A lone tyrosine, set among methionines, marks a helical surface of the target, a DUF4351 domain-containing protein from Cyanophyceae.

The target sequence: MGGVIDMEEAPMYQEIMKRGKLEIIFRQINRRFGVISPELESQIQELSNQQLDALVDVFLDFSQASDLVNWMANQE

The starting binder, a nanobody: QVQLVETGGGLVQAGGSLRLSCAASGNISSIDVMGWFRQAPGKQRELVAAIWGSGSTLYADSVKGRFTISRDNTKGSVYLQMNSLKPEDTAVYYCAAFVFGGGRDVADYWGRGTQVTVSS

A model of the two together, with the target as the first chain:
Amino acid sequence: MGGVIDMEEAPMYQEIMKRGKLEIIFRQINRRFGVISPELESQIQELSNQQLDALVDVFLDFSQASDLVNWMANQE
Amino acid sequence: QVQLVETGGGLVQAGGSLRLSCAASGNISSIDVMGWFRQAPGKQRELVAAIWGSGSTLYADSVKGRFTISRDNTKGSVYLQMNSLKPEDTAVYYCAAFVFGGGRDVADYWGRGTQVTVSS
């Protein structure tokens, strides 16, 4: 049975994982803060898988959209 | 838990077409991505096509323009229309489903596979 470990490093598998995480995160952003700027959206799309995991960990602590903007500024 | 069952494999002449189906059962509302992978003898399993809940798709370069993935969200089913088949498409085709539960831990589920054989 092909498991997660034997495909974890494949470029196409990593792309599926990244796009899946992004879809979930944007859904949560839109639910909580509404439409965000194209510039912020683009910055989030460029985050690494590790950075996306970090964002997931802190997202529920954000009270307003500016918290997200400030968090993104500290990642660059 | 998610269970996946593939159907539609078989023997076909080069240039022909097949349509694969994958039926999901169990906690299907949690599935974020479904897709098809294939493995030929002596080769590594490779992605063929994937489709997200949003409708976004991804295709391996080797199948672009020939294969089309689609899904029926109400049935938890995914389909792969394979046209212009070539002998190099011969492989076991596996349906896969991915659940991104809070975005950090990803669970993957796999079917047992269906054989596709393309004769020259």

Numbering runs sequentially along each chain, without an antibody scheme. Structures and binding effects alike are computed, not measured, and may be mistaken.

Bearing Ser54 to Met, Leu58 to Gly and Phe100 to Tyr, the binder is predicted to bind less strongly than the start. Neither design docks convincingly, so contacts cannot explain the difference.

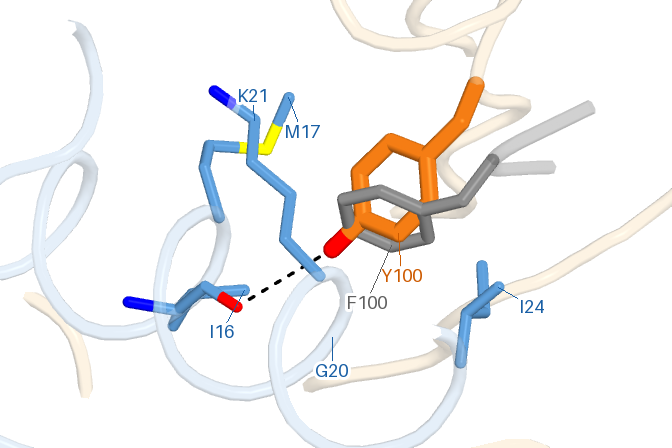
Phe100 to Tyr near target Met17 and Ile24, with the old side chain gray, the new orange and target residues blue. Only one of the repeated predictions is pictured each time, with dashes for its possible hydrogen bonds; some don't hold up in repeat predictions, and the text doesn't count them.

If Trp52 goes to Thr and Arg104 to Lys, the target is expected to find a far tighter partner. A defined pose appears, with Thr52 in CDR2 against target Ile16 and Arg19 and hydrogen bonding to Glu23. Lys104 in CDR3 makes no lasting contact, so the small, polar threonine is the likelier cause. Both changes enter the running best.

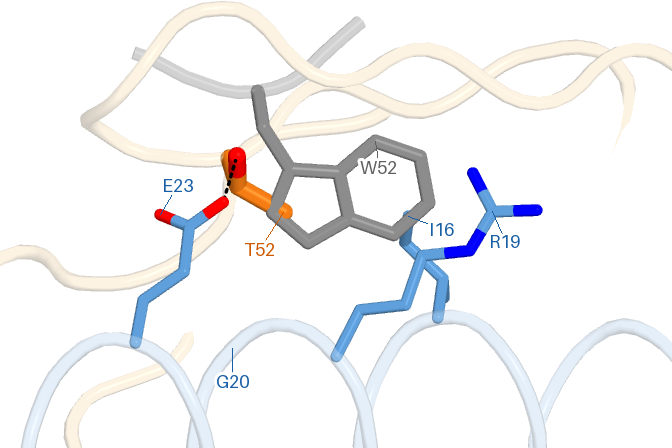
Trp52 to Thr beside target Ile16, Arg19 and Glu23.

The model suggests that Ser54 to Ile, Ser56 to Gly, Leu58 to Ser and Gly103 to Leu leave affinity lower. CDR2 gives up side-chain hydrogen bonds to target Glu23 and Arg19, and packing against Glu15 and Ile16. Leu103 reaches target Lys21, Ile25 and Val56, apparently without compensating.

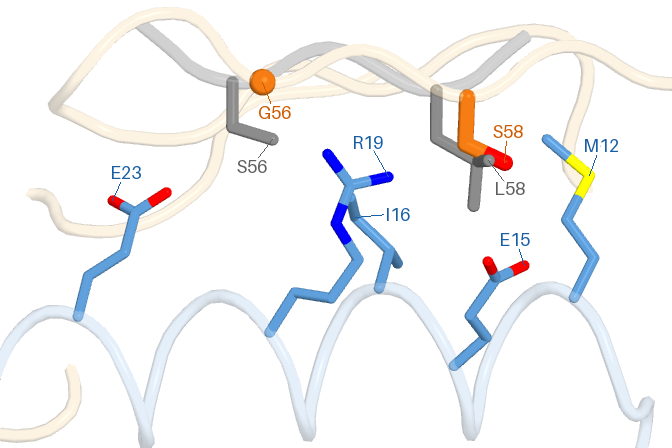
Leu58 to Ser and Ser56 to Gly, with target Met12, Ile16 and Arg19.

With Thr52 to Trp, Gly102 to Leu, Lys104 to Arg and Ala107 to Pro, predicted binding is far weaker. Arg104 gains a salt bridge to target Asp57, but the pose moves, and binder position 52 and the Ser54 backbone lose their hydrogen bonds to target Glu23. The indole may be too bulky here.

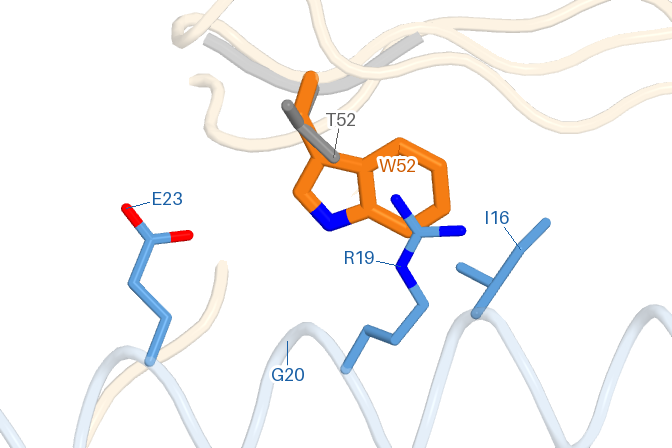
Thr52 to Trp near target Ile16 and Glu23, with the old binder overlaid on the new pose.

Changing Asp32 to Ile and Gly53 to Asp is expected to make a looser partner. Ile32 in CDR1 extends its contact from target Ile24 to Gly20 and Lys21, and Asp53 pairs with target Arg27. However, the binder shifts, pulling Phe37 off target Met7 and Phe100 off target Met17 and Gly20, which may outweigh the gains.

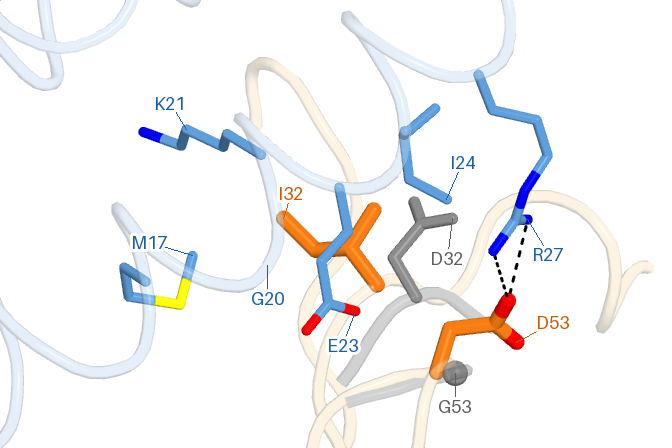
Asp32 to Ile and Gly53 to Asp, with target Ile24 and Arg27.

The model puts affinity far lower after Ser54 to Gly and Gly103 to Gln. Gly54 has no hydroxyl to offer target Glu23, and Gln103 finds no stable partner. The pose also changes, and framework residues Phe37 and Trp110 leave target Met7.

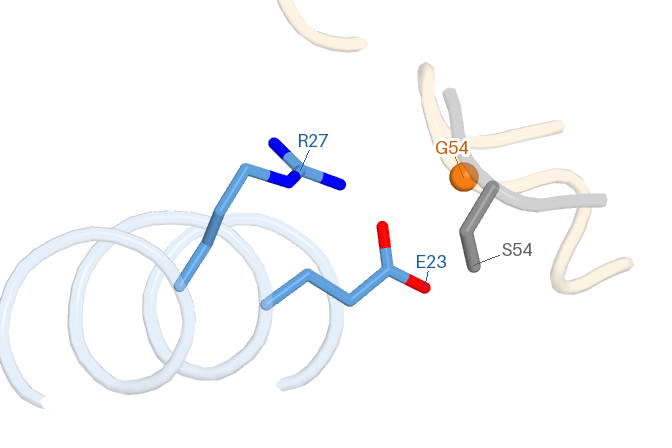
Ser54 to Gly beside target Glu23 and Arg27.

Carrying Thr57 to Tyr, Phe100 to Gln and Gly102 to Tyr, the binder is predicted to bind far less strongly, and no reliable pose remains. Phe100 had covered target Met17, Gly20, Lys21 and Ile24, while the backbones of Thr57 and Gly102 bonded to target Arg19 and Val56. Lost packing or crowding by the tyrosines could be responsible.

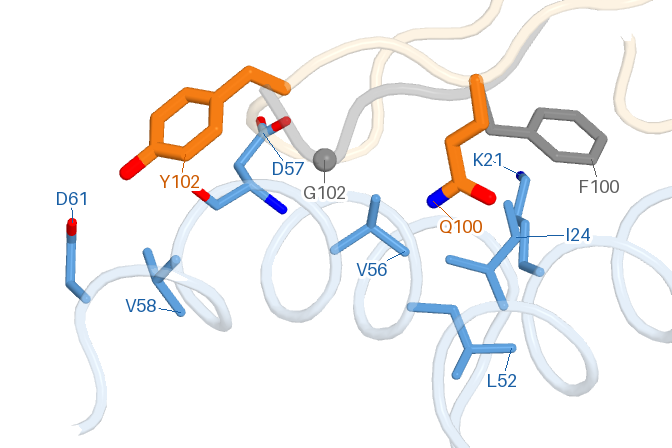
Phe100 to Gln and Gly102 to Tyr, overlaid on the earlier pose near target Ile24 and Val56.

If Gly53 goes to His, Leu58 to Ile and Phe98 to Met, the modelled partnership loosens. Ile58 and Met98 keep their predecessors' contacts, and His53 only grazes target Glu23 and Arg27. The pose moves, but the contacts offer no clear explanation.

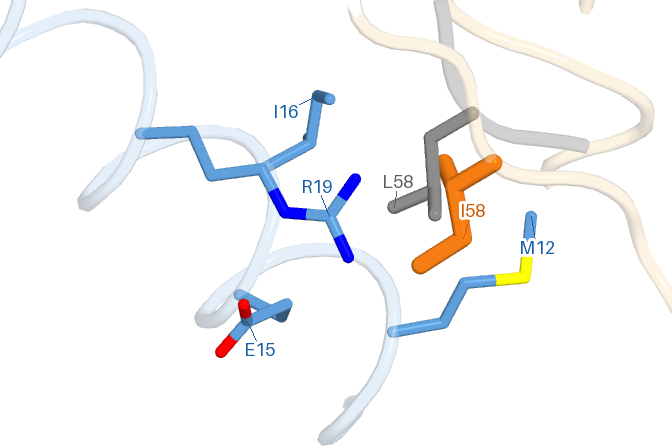
Leu58 to Ile, with target Met12, Glu15 and Ile16.

The model suggests that Asp32 to Tyr, Leu58 to Val, Tyr59 to Val and Gly103 to Pro raise affinity. Where Asp32 met only target Ile24, Tyr32 also covers target Met17, Gly20 and Lys21, partly taking over from binder Phe100. A flat ring plausibly suits the space over a helical glycine. Val58 keeps target Met12 and Ile16, Val59 stays peripheral, and Pro103 meets target Asp57. This variant becomes the running best.

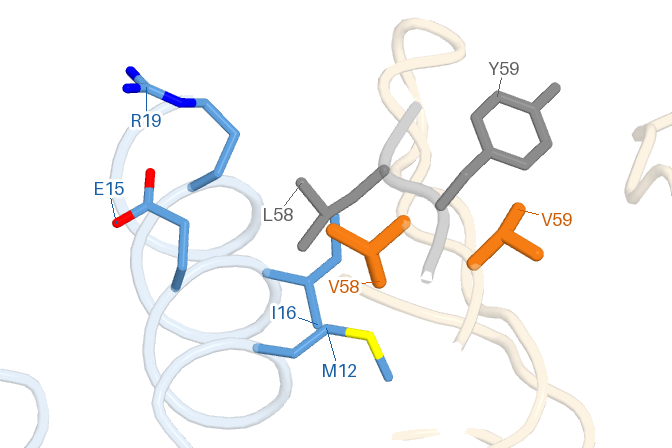
Leu58 to Val and Tyr59 to Val, with target Met12 and Ile16.

Bearing Tyr32 to Asp, Thr52 to Trp and Phe98 to Leu, the binder has far weaker predicted binding and no settled pose. The variant removes the rings lying on target Met17 and the threonine bond to target Glu23, probably undermining the center of the interface.

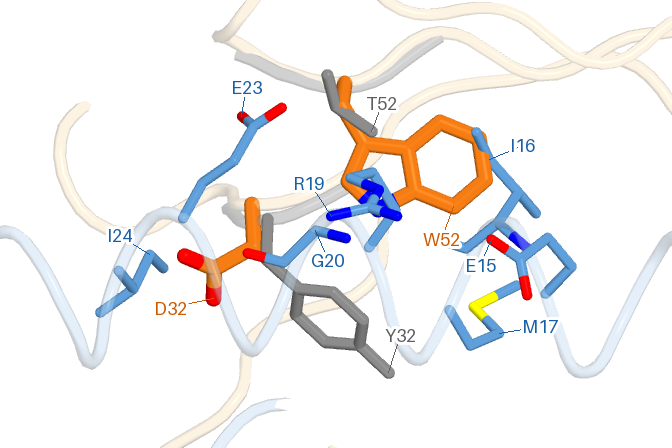
Thr52 to Trp and Tyr32 to Asp, overlaid on the earlier pose near target Met17 and Glu23.

With Ser54 to Phe and Pro103 to Ala, the target is expected to find a looser partner. Phe54 keeps the backbone bond to target Glu23 but offers the carboxylate a ring in place of a hydroxyl. Ala103 loses the proline's contact with target Asp57.

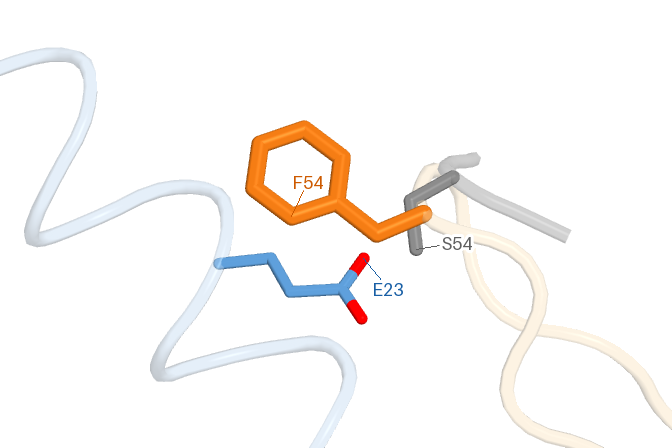
Ser54 to Phe beside target Glu23.

Computed affinity falls with Ser54 to Gly, Thr57 to Asp, Phe98 to Leu and Val106 to Leu. The Asp57 backbone bonds to target Arg19, Leu98 lies against target Tyr13 and Met17, and Leu106 holds nothing steadily. The missing serine bond to target Glu23 is again a plausible cost, as is binder Val33 leaving target Met17.

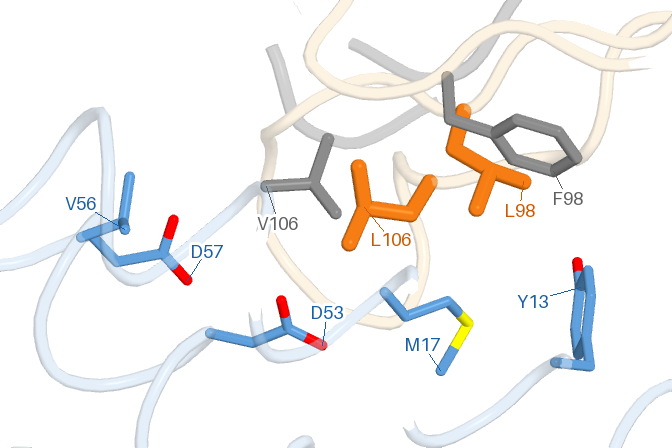
Phe98 to Leu and Val106 to Leu, with target Tyr13, Met17 and Val56.

Carrying Tyr32 to Ser, Thr52 to Asn, Val59 to Ala and Gly101 to Asp, the binder is predicted to bind far more weakly and no longer docks reliably. Val59 and Gly101 had only brushed the target, so suspicion falls on losing Tyr32 and Thr52 around target Gly20.

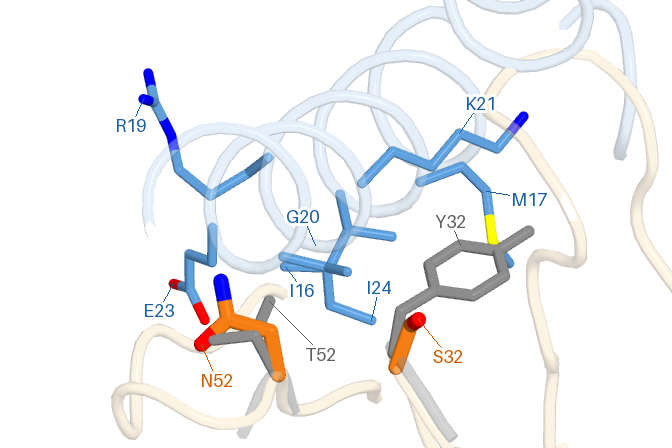
Thr52 to Asn and Tyr32 to Ser, overlaid on the earlier pose near target Gly20 and Glu23.

If Ala50 goes to Val and Ser56 to Tyr, the prediction is a looser partner. Val50 still meets target Ile16, and Tyr56 hydrogen bonds to target Arg19. The added bulk may be what shifts the pose, taking framework Leu47 off target Met12 and Tyr13.

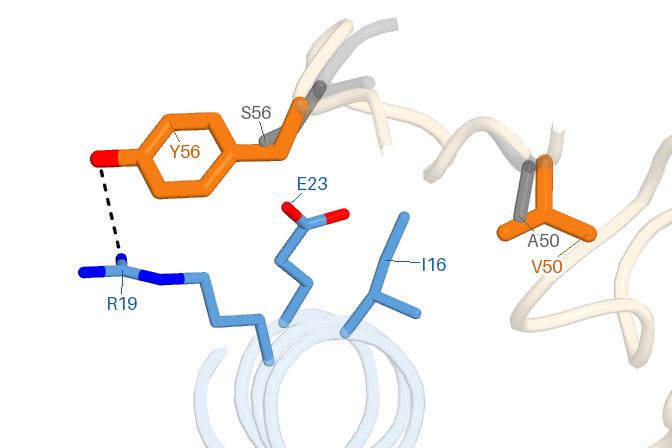
Ser56 to Tyr and Ala50 to Val, with target Ile16 and Arg19.

The model suggests that Phe100 to Arg, Gly102 to Gln and Asp108 to Glu leave affinity higher. Arg100 retains contact with target Ile24 and Val56 and adds salt bridges to Asp53 and Asp57. Gln102 replaces a glancing contact with hydrogen bonds to target Gln28 and the Val56 backbone, and rests against Leu60. These CDR3 gains seem to outweigh placing Arg100 near target Lys21 and Glu108 near target Glu8, both like-charge pairs. All three changes join the running best.

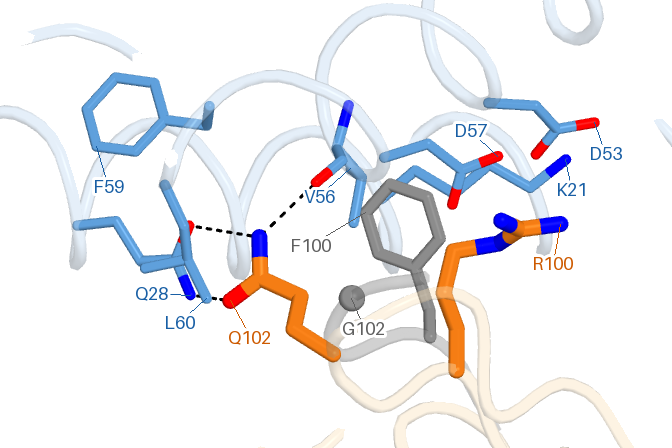
Phe100 to Arg and Gly102 to Gln, with target Gln28, Asp53, Val56 and Asp57.

Bearing Tyr32 to Phe, Val33 to Leu and Ser54 to Thr, the binder is predicted to bind far less strongly. The changed residues keep their contacts, so nothing local explains the drop. Further off, Arg100 loses target Asp53 and Val56, which suggests that even conservative changes can unsettle CDR3.

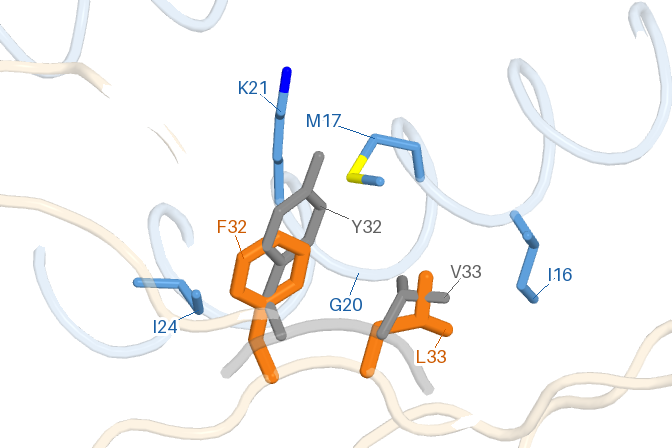
Tyr32 to Phe and Val33 to Leu, with target Ile16, Met17 and Ile24.

With Ser56 to Asn and Val58 to Leu, the target is expected to find an essentially unchanged partner. Asn56 preserves the hydrogen bond to target Arg19, and Leu58 adds contact with target Glu15 and Arg19 to no evident benefit. Neither change is kept.

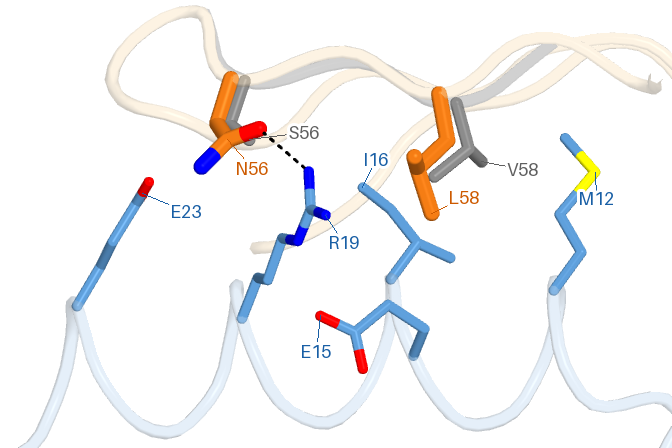
Val58 to Leu and Ser56 to Asn, with target Met12, Glu15 and Arg19.

The overall best carries Tyr32, Thr52, Val58, Val59, Arg100, Gln102, Pro103, Lys104 and Glu108. Its interface is confidently modelled, and its predicted binding is far better than that of the start.

Its sequence: QVQLVETGGGLVQAGGSLRLSCAASGNISSIYVMGWFRQAPGKQRELVAAITGSGSTVVADSVKGRFTISRDNTKGSVYLQMNSLKPEDTAVYYCAAFVRGQPKDVAEYWGRGTQVTVSS

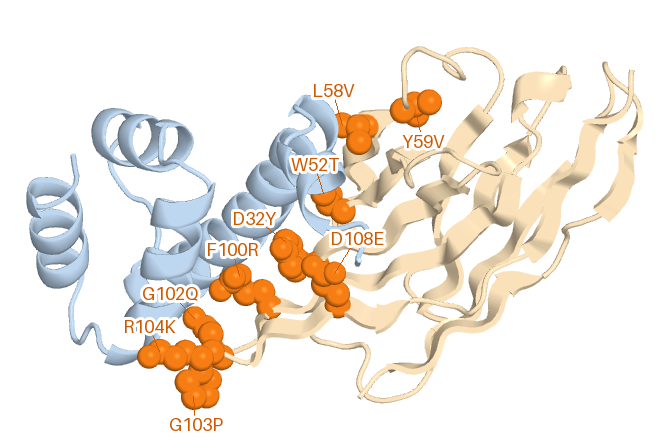
The final complex, target pale blue and binder pale orange, with side chains that differ from the start as orange spheres.

The predictions favor a binder that covers the target's nonpolar helical face and meets the charges along its edges. For the cover, they favor Tyr32 over target Met17, Gly20 and Ile24, Val33 and Ala50 on target Ile16, and valine or leucine at 58 by target Met12. Binder Phe37, Leu47, Phe98 and Trp110 extend that cover around target Met7 and Tyr13. At the edges, they favor the small hydroxyl residues Thr52 and Ser54 for target Glu23, a compact hydrogen-bonding residue at 56 for target Arg19, Arg100 for target Asp53 and Asp57, and Gln102 for target Gln28.

Because the changes come in groups, each preference is an inference. With that caution, the predictions argue against tryptophan at binder position 52, replacing Ser54 or Tyr32, and adding bulk to CDR2 that gains a local contact while moving the framework off the target.